# Fitting an antibody to a SAF domain

The surface this antibody Fv covers, on a SAF domain-containing protein from Micrococcales, combines helices bearing aromatic and charged side chains with neighboring strands and loops.

Target sequence: MHVGPTTSEAESQRLRRSLFVVKDVRAGEEITAENVRSIRPAGGLEPRYLDVVLGRTFAKDVERGTPLSWDLV

Starting antibody: VH: QVQLVESGGNVVQPGRSLRLSCTASGFDFDESFMHWVRQAPDKGLEWVAIILYDPDVTFYADSVKGRFTISRDNSKDTLYLQMNSLRAEDTAVYYCAKSSGNRYARWVLDVWGQGTTVTVSS VL: DIQMTQSPSTLSASVGDRVTITCRASQSVFKHLAWYQQKPGKAPKLLIYKASNLHSGVPSRFSGSGSGTEFTLTISGLQPDDFATYYCQQSQRLFTFGQGTKVEIK

The predicted pose of the binder on its target:
């Protein structure tokens, strides 16, 4: 039997929001509030970074559903 | 008036450590990304490190990764560079610089200090 | 890693000349390119951001153009204050400066 913070942490992370790419985008396309959004779960950049990444361009082609990371911006 | 003032440059032997400070005034320090950039004698500019709003997000040039640590104290409006395992090629004037609040210039260096000189020689 | 190559390395010009400096990136940096001016013994100053936007307080004789891998800085009607070294910098993937272009009096 495995009991511990790992299970509780996993449940908490499903509820937290983070930044995701929500439309298919190509390298060079501008990052906008239409193609990056704060949604559940955790795993992308923290929502406070939305304002930081708006107006940059995607470094790579990115599929819808990808968690945003610093190597993509 | 926006101002950045570096301090802590010195002459040290290879393998030693040195800590640089940069005191900021005239702007909202904790709303700016902060950078270190260096320039060896008679050479060009070399970016060293960036720290974002929170101290948790930092990036380094490959030449200093693992040896240098950028940090900030937002309560003192002060940026730091801890330089360990110093080498002769680290000899340079070290500038601190800040980003613009404008999102189109947020990743460029709109205000620079006048620099502090680090010399690493035996 | 993105390498930035400037040309020429040194340029001799007279007051009133039109001066063009080029910067080439080893891969696309889109429009994430800045230009800086540095005079001896002084810190650099920002001139141009996002390839073509003039920074506040910079004289209109400075202009920037380009995208992708090729960029230019142009000084129209060179003034005595413009004799300096100029650096480009990409900010697409971390940060890389060009090696600099020194503009000297002819």

Every complex described here is modeled, and every binding outcome is a prediction rather than a measurement. Antibody residues are marked heavy or light, and unmarked residues belong to the target. Numbering runs sequentially along each chain. Each round edits the template, meaning the best design so far.

## Round 1

Heavy F33 rests against V52, while heavy R106 forms a salt bridge with D51 and hydrogen-bonds to its backbone. Would you expect heavy F33Y + heavy R106Y to help the antibody engage its target?

No, the prediction is far worse. No reliable pose emerges, so the new contacts are unknown. Tyrosine cannot supply arginine's charge, but either edit could be responsible.

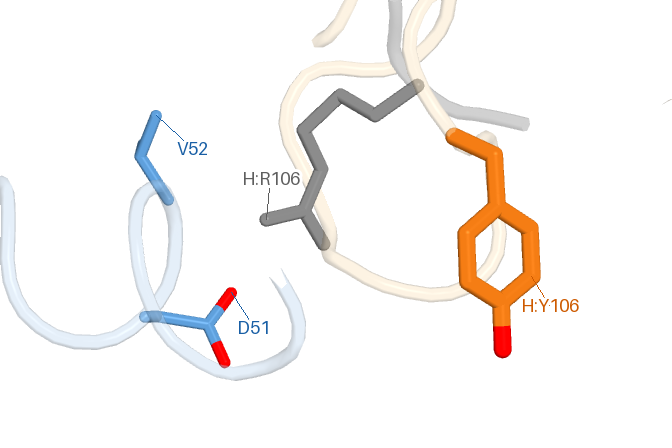
Heavy R106Y, overlaid on the template's pose, with the old side chain gray, the new one orange, and target D51 and V52 blue. Only one of the repeated predictions is pictured each time, with dashes for its possible hydrogen bonds; some don't hold up in repeat predictions, and the text doesn't count them.

## Round 2

Light S91 and light Q92 hydrogen-bond to R56 through their backbones, and the latter also bonds to T57. In which direction does light S91E + light Q92R push predicted binding?

Upward, and both edits enter the template. The backbone bonds survive, and light E91 adds a salt bridge with R56. Light R92 keeps the T57 bond, reaches the backbones of T57 and V73, and lies against A59. Together these gains probably outweigh placing its positive charge near R56.

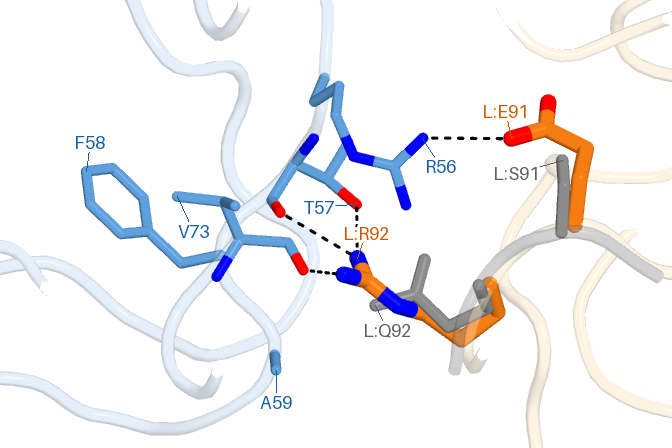
Light S91E + light Q92R beside target R56, T57, A59 and V73.

## Round 3

Heavy F59 touches W70, heavy Y104 hydrogen-bonds to E30 and touches G55, and light F30 covers A27 and G28. What does heavy F59W + heavy Y104F + light F30K do to predicted affinity?

It lowers it. Heavy W59 still meets W70 and light K30 pairs with E30, but heavy F104, lacking the hydroxyl, loses steady contact. The pose shifts, breaking the salt bridge from heavy D54 to R48. The new charge pair apparently cannot repay these losses.

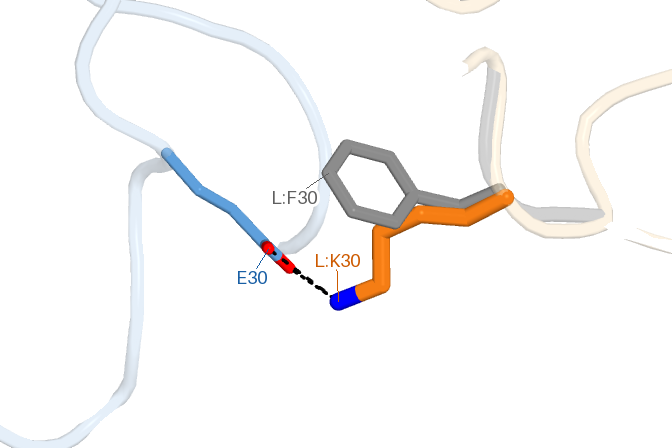
Light F30K near target E30, with the template overlaid on the new pose.

## Round 4

Heavy R106 holds D51, and light K50 hydrogen-bonds to the G55 backbone. Does heavy R106K + light K50Y bind more tightly or more loosely than the template?

More loosely, by prediction. Heavy K106 settles against V52 instead of D51, and light Y50 only grazes G55. Lysine keeps the charge but lacks arginine's reach and branched hydrogen-bonding tip, which may explain part of the decline.

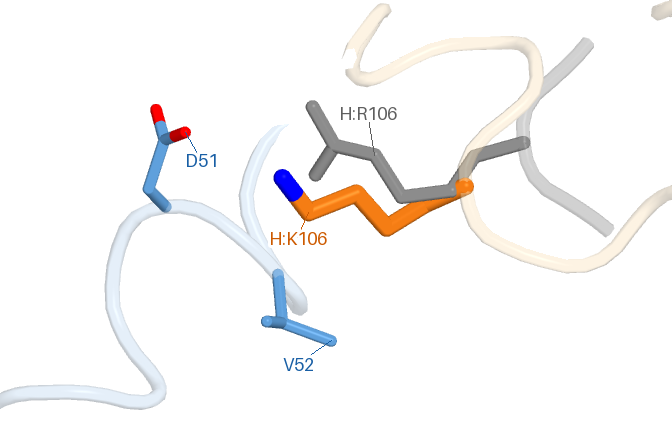
Heavy R106K beside target D51 and V52.

## Round 5

Heavy F33 and heavy Y53 both press their rings against V52. Would you expect heavy F33Q + heavy Y53R to help engagement?

No, the pair is predicted to hinder it. Heavy R53 gains a salt bridge with D51, but heavy Q33 hardly reaches V52. Elsewhere, heavy F59 leaves W70 and heavy Y104 leaves G55, suggesting a local gain at the expense of the wider fit.

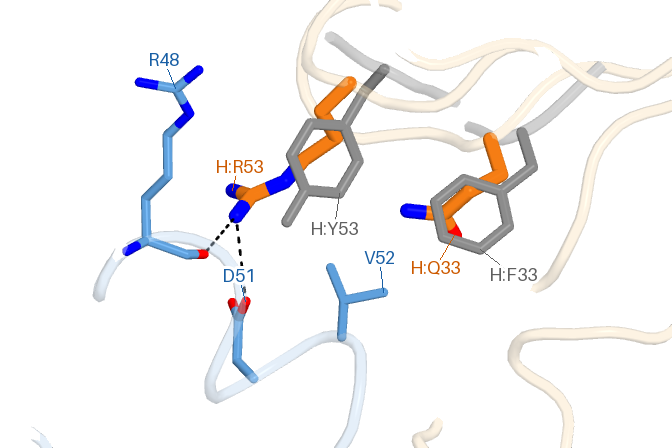
Heavy F33Q + heavy Y53R near target R48, D51 and V52.

## Round 6

In CDR-H3, heavy R103 lies against L54, while heavy Y104 meets E30 and G55. Which way does heavy R103K + heavy Y104I push predicted binding?

Sharply downward, with no dependable pose to inspect. Isoleucine cannot reproduce tyrosine's hydrogen bond to E30, a plausible cost, though the lysine could also contribute.

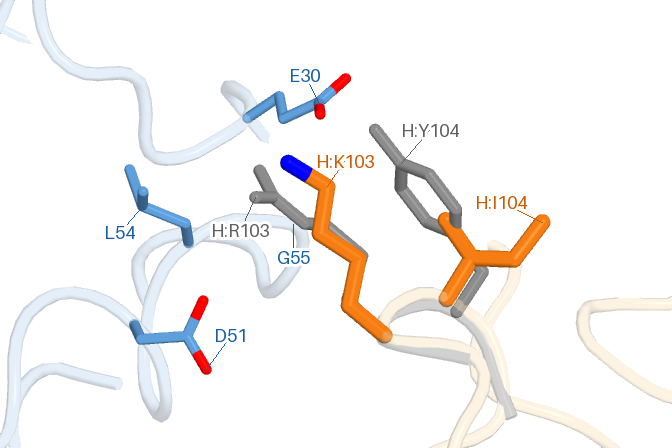
Heavy R103K + heavy Y104I, overlaid on the template's pose, near target E30, L54 and G55.

## Round 7

Light F30 covers A27 and G28, and light E91 pairs with R56. Can you tell what light F30I + light E91Y does to affinity?

It lowers the predicted affinity. Light I30 contacts T57 instead, while light Y91 keeps the backbone bond to R56 but forfeits the salt bridge. Losing that acid may hurt particularly with positive light R92 next door.

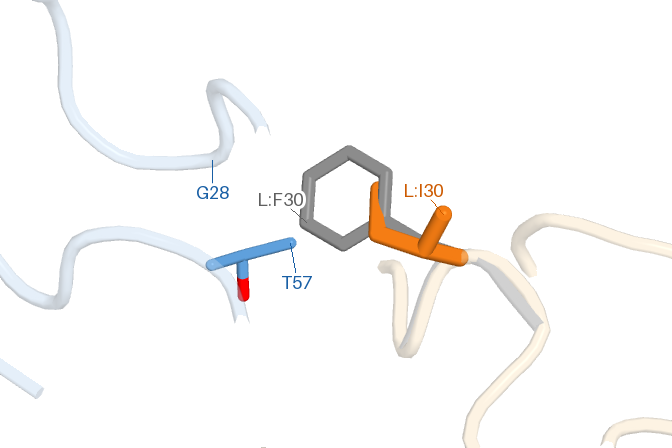
Light F30I near target G28 and T57, with the template overlaid on the new pose.

## Round 8

Heavy L52 touches W70, heavy D54 bonds with R48 and Y49, and light H32 contacts R56 and T57. Is binding tighter or looser with heavy L52S + heavy D54W + light H32D?

Far looser, the prediction says, and the pose is unresolved. Removing hydrophobic packing, a salt bridge and a histidine's hydrogen bond together probably strips away too much support.

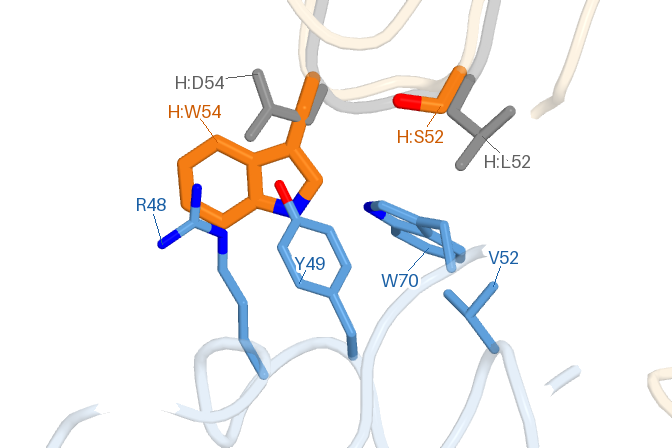
Heavy L52S + heavy D54W, overlaid on the template's pose, near target R48, Y49 and W70.

## Round 9

Heavy R106 grips D51, and heavy W107 spans V52 and R56. Would you expect heavy R106H + heavy W107V to help engagement?

No, modeled engagement weakens. Heavy H106 rests on V52, heavy V107 merely brushes R56, and heavy D54 loses R48 and Y49. Both replacements seem too short for their predecessors' jobs.

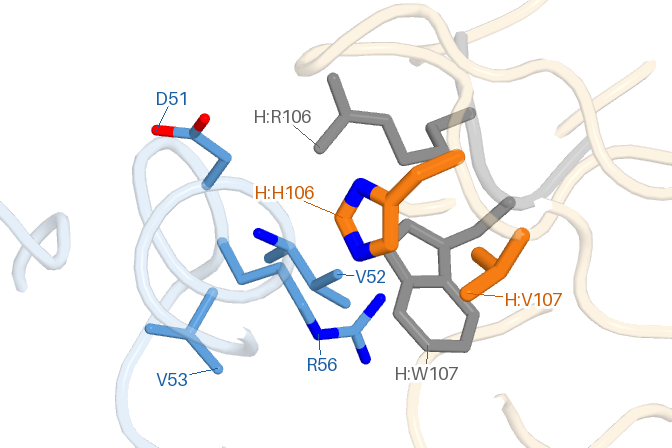
Heavy R106H + heavy W107V beside target D51, V52 and R56.

## Round 10

Heavy R106 bonds to D51, while light H32 leans on R56 and hydrogen-bonds to T57. In which direction does heavy R106K + light H32N push predicted binding?

Downward. The lysine again trades D51 for V52, and light N32 only skims G55 and T57. The repeat suggests that charge alone cannot replace heavy R106, although lysine is never tested by itself.

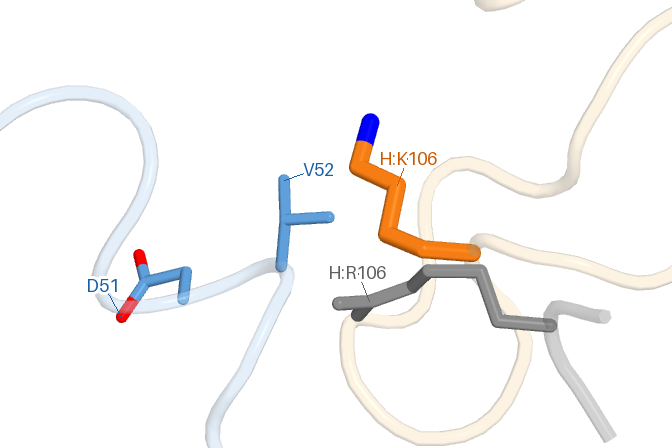
Heavy R106K with target D51 and V52.

## Round 11

Heavy D56 and light N53 have no steady target contact, and light F30 sits over A27 and G28. What does heavy D56K + light F30Y + light N53T do to predicted affinity?

It raises it, and all three edits join the template. Light Y30 stays against G28 and adds a hydrogen bond to its backbone. Light T53 makes no lasting contact, and heavy K56 lands near the similarly charged R48. The added hydroxyl is the most visible explanation, but its effect is not isolated.

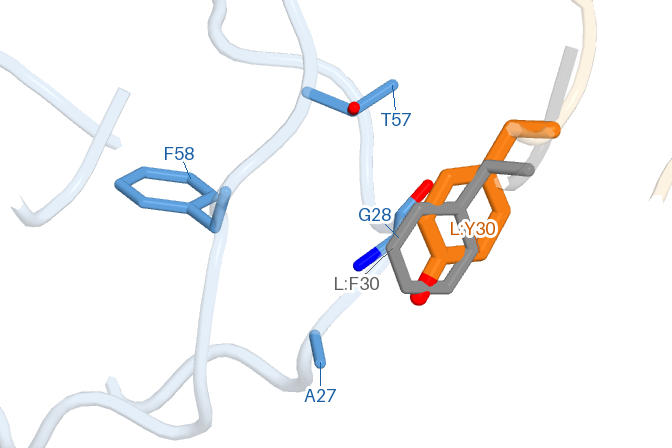
Light F30Y beside target A27, G28, T57 and F58.

## Round 12

Heavy T58 has no stable partner, whereas heavy R106 holds D51. Does heavy T58K + heavy R106P bind more tightly or more loosely than the template?

More loosely, as computed. Heavy K58 finds no partner either. Heavy P106 touches V52 but cannot donate a hydrogen bond to D51, and heavy D54 loses R48 and Y49. These losses likely outweigh a new salt bridge from heavy E31 to R48.

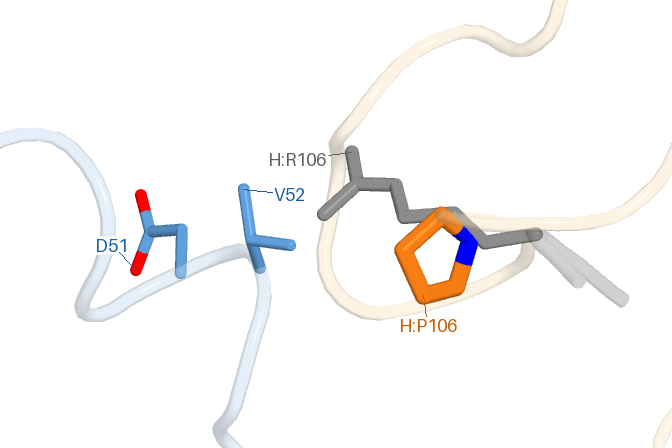
Heavy R106P near target D51 and V52.

## Round 13

Heavy F59 lies against W70, and light Y30 touches and hydrogen-bonds to G28. Would you expect heavy F59I + light Y30L to help engagement?

No, predicted engagement falls steeply, leaving no trustworthy pose. Both replacements are hydrophobic, so ring shape, or the tyrosine's hydroxyl, may supply something that greasiness alone cannot.

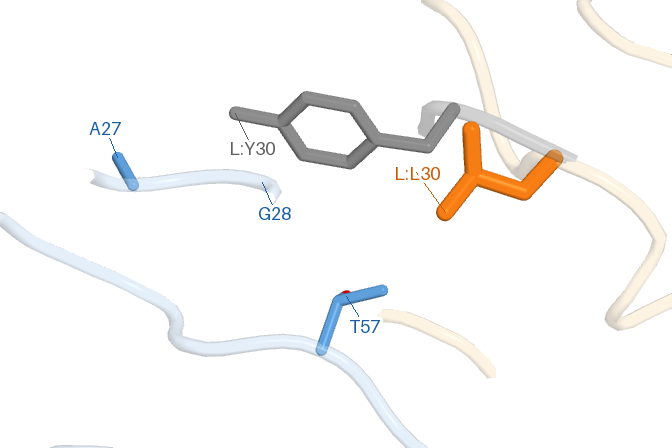
Light Y30L near target A27, G28 and T57.

## Round 14

Heavy L52 contacts W70, and light Y30 bonds to the G28 backbone. Which way does heavy L52G + light Y30W push predicted binding?

Far downward. Light W30 covers A27 and G28 without the hydrogen bond, heavy G52 loses W70, and the contacts around Y49 rearrange. Glycine may both leave a gap and loosen CDR-H2.

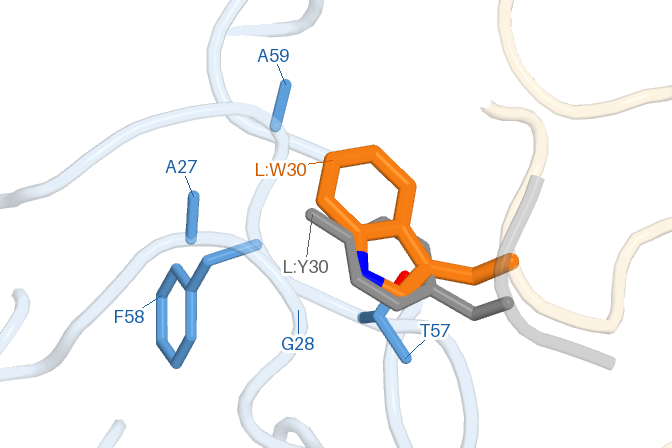
Light Y30W beside target A27, G28 and T57.

## Round 15

Heavy D28 lacks a steady contact, heavy Y53 bonds to the R48 backbone and touches Y49 and V52, and heavy R106 holds D51. What does heavy D28T + heavy Y53F + heavy R106P do to affinity?

Predicted affinity drops. Heavy T28 stays unengaged, heavy F53 keeps the packing without the hydrogen bond, and heavy P106 moves to V52. Heavy D54 loses its bonds to R48 and Y49, as in round 12, making the shared proline a likely contributor.

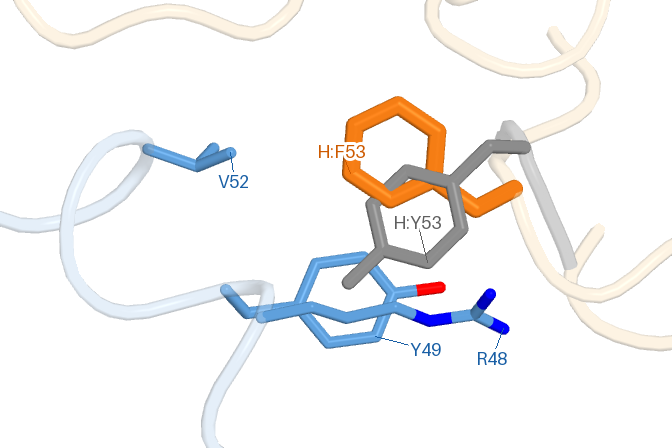
Heavy Y53F near target R48, Y49 and V52, with the template overlaid on the new pose.

## Round 16

Neither heavy S100 nor light H55 consistently touches the target. Is binding tighter or looser with heavy S100P + light H55Q?

Neither: it is predicted to be about the same, and the template stays unchanged. The new residues also lack steady contacts, which probably explains the tolerance.

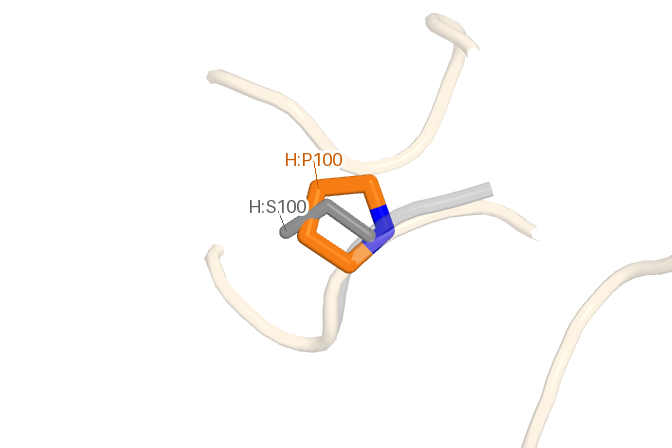
Heavy S100P, with no target residue close enough to draw.

## Round 17

Heavy F33 touches V52, while heavy Y53 meets R48, Y49 and V52. Would you expect heavy F33L + heavy Y53D to help engagement?

Yes, it is predicted to help, and both edits are kept. Yet the new side chains only graze V52. Elsewhere, heavy R103 gains packing with G55 and heavy Y104 with E30, while heavy D54 approaches the similarly charged E46. Smaller residues may let CDR-H3 settle closer, but the contacts do not clearly explain the gain.

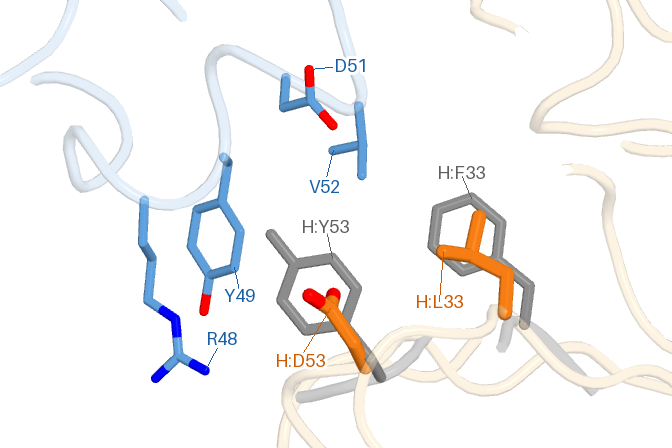
Heavy F33L + heavy Y53D near target R48, Y49, D51 and V52.

## The resulting antibody

The best design is the one from round 17: VH: QVQLVESGGNVVQPGRSLRLSCTASGFDFDESLMHWVRQAPDKGLEWVAIILDDPKVTFYADSVKGRFTISRDNSKDTLYLQMNSLRAEDTAVYYCAKSSGNRYARWVLDVWGQGTTVTVSS VL: DIQMTQSPSTLSASVGDRVTITCRASQSVYKHLAWYQQKPGKAPKLLIYKASTLHSGVPSRFSGSGSGTEFTLTISGLQPDDFATYYCQQERRLFTFGQGTKVEIK

It carries heavy F33L + heavy Y53D + heavy D56K and light F30Y + light N53T + light S91E + light Q92R. Its predicted binding is far better than that of the starting antibody, with moderate confidence in the modeled interface.

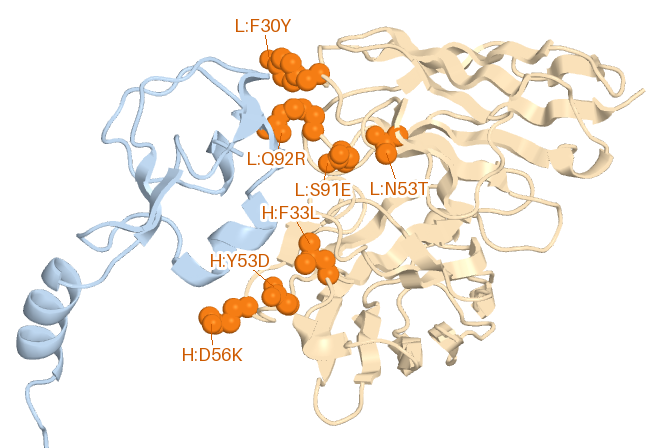
The final complex, with the target pale blue, the antibody pale orange, and side chains changed from the start as orange spheres.

## What this target wants

Because the edits come in groups, preferences at single positions are inferences. Around R56 and T57, the predictions favor an acid at light 91, arginine at light 92 to reach the target's backbone, and histidine at light 32. Over A27 and G28 they favor tyrosine at light 30, although its hydrogen bond is absent from the final model.

In CDR-H3, they favor keeping heavy R103 against L54, the hydroxyl of heavy Y104 at E30, and the broad ring of heavy W107 across V52 and R56. Every variant replacing heavy R106 fares worse, and its bond to the D51 backbone persists in the final model even though the salt bridge does not.

On the helices, they favor hydrophobic heavy L52, heavy V57 and heavy F59 around W70, with acidic heavy D54 facing R48 and Y49. Rings are dispensable at heavy 33 and heavy 53 when leucine and aspartate replace them together.

The predictions argue against shrinking the side chains around W70, treating lysine as interchangeable with arginine, or gaining a salt bridge at the cost of established contacts.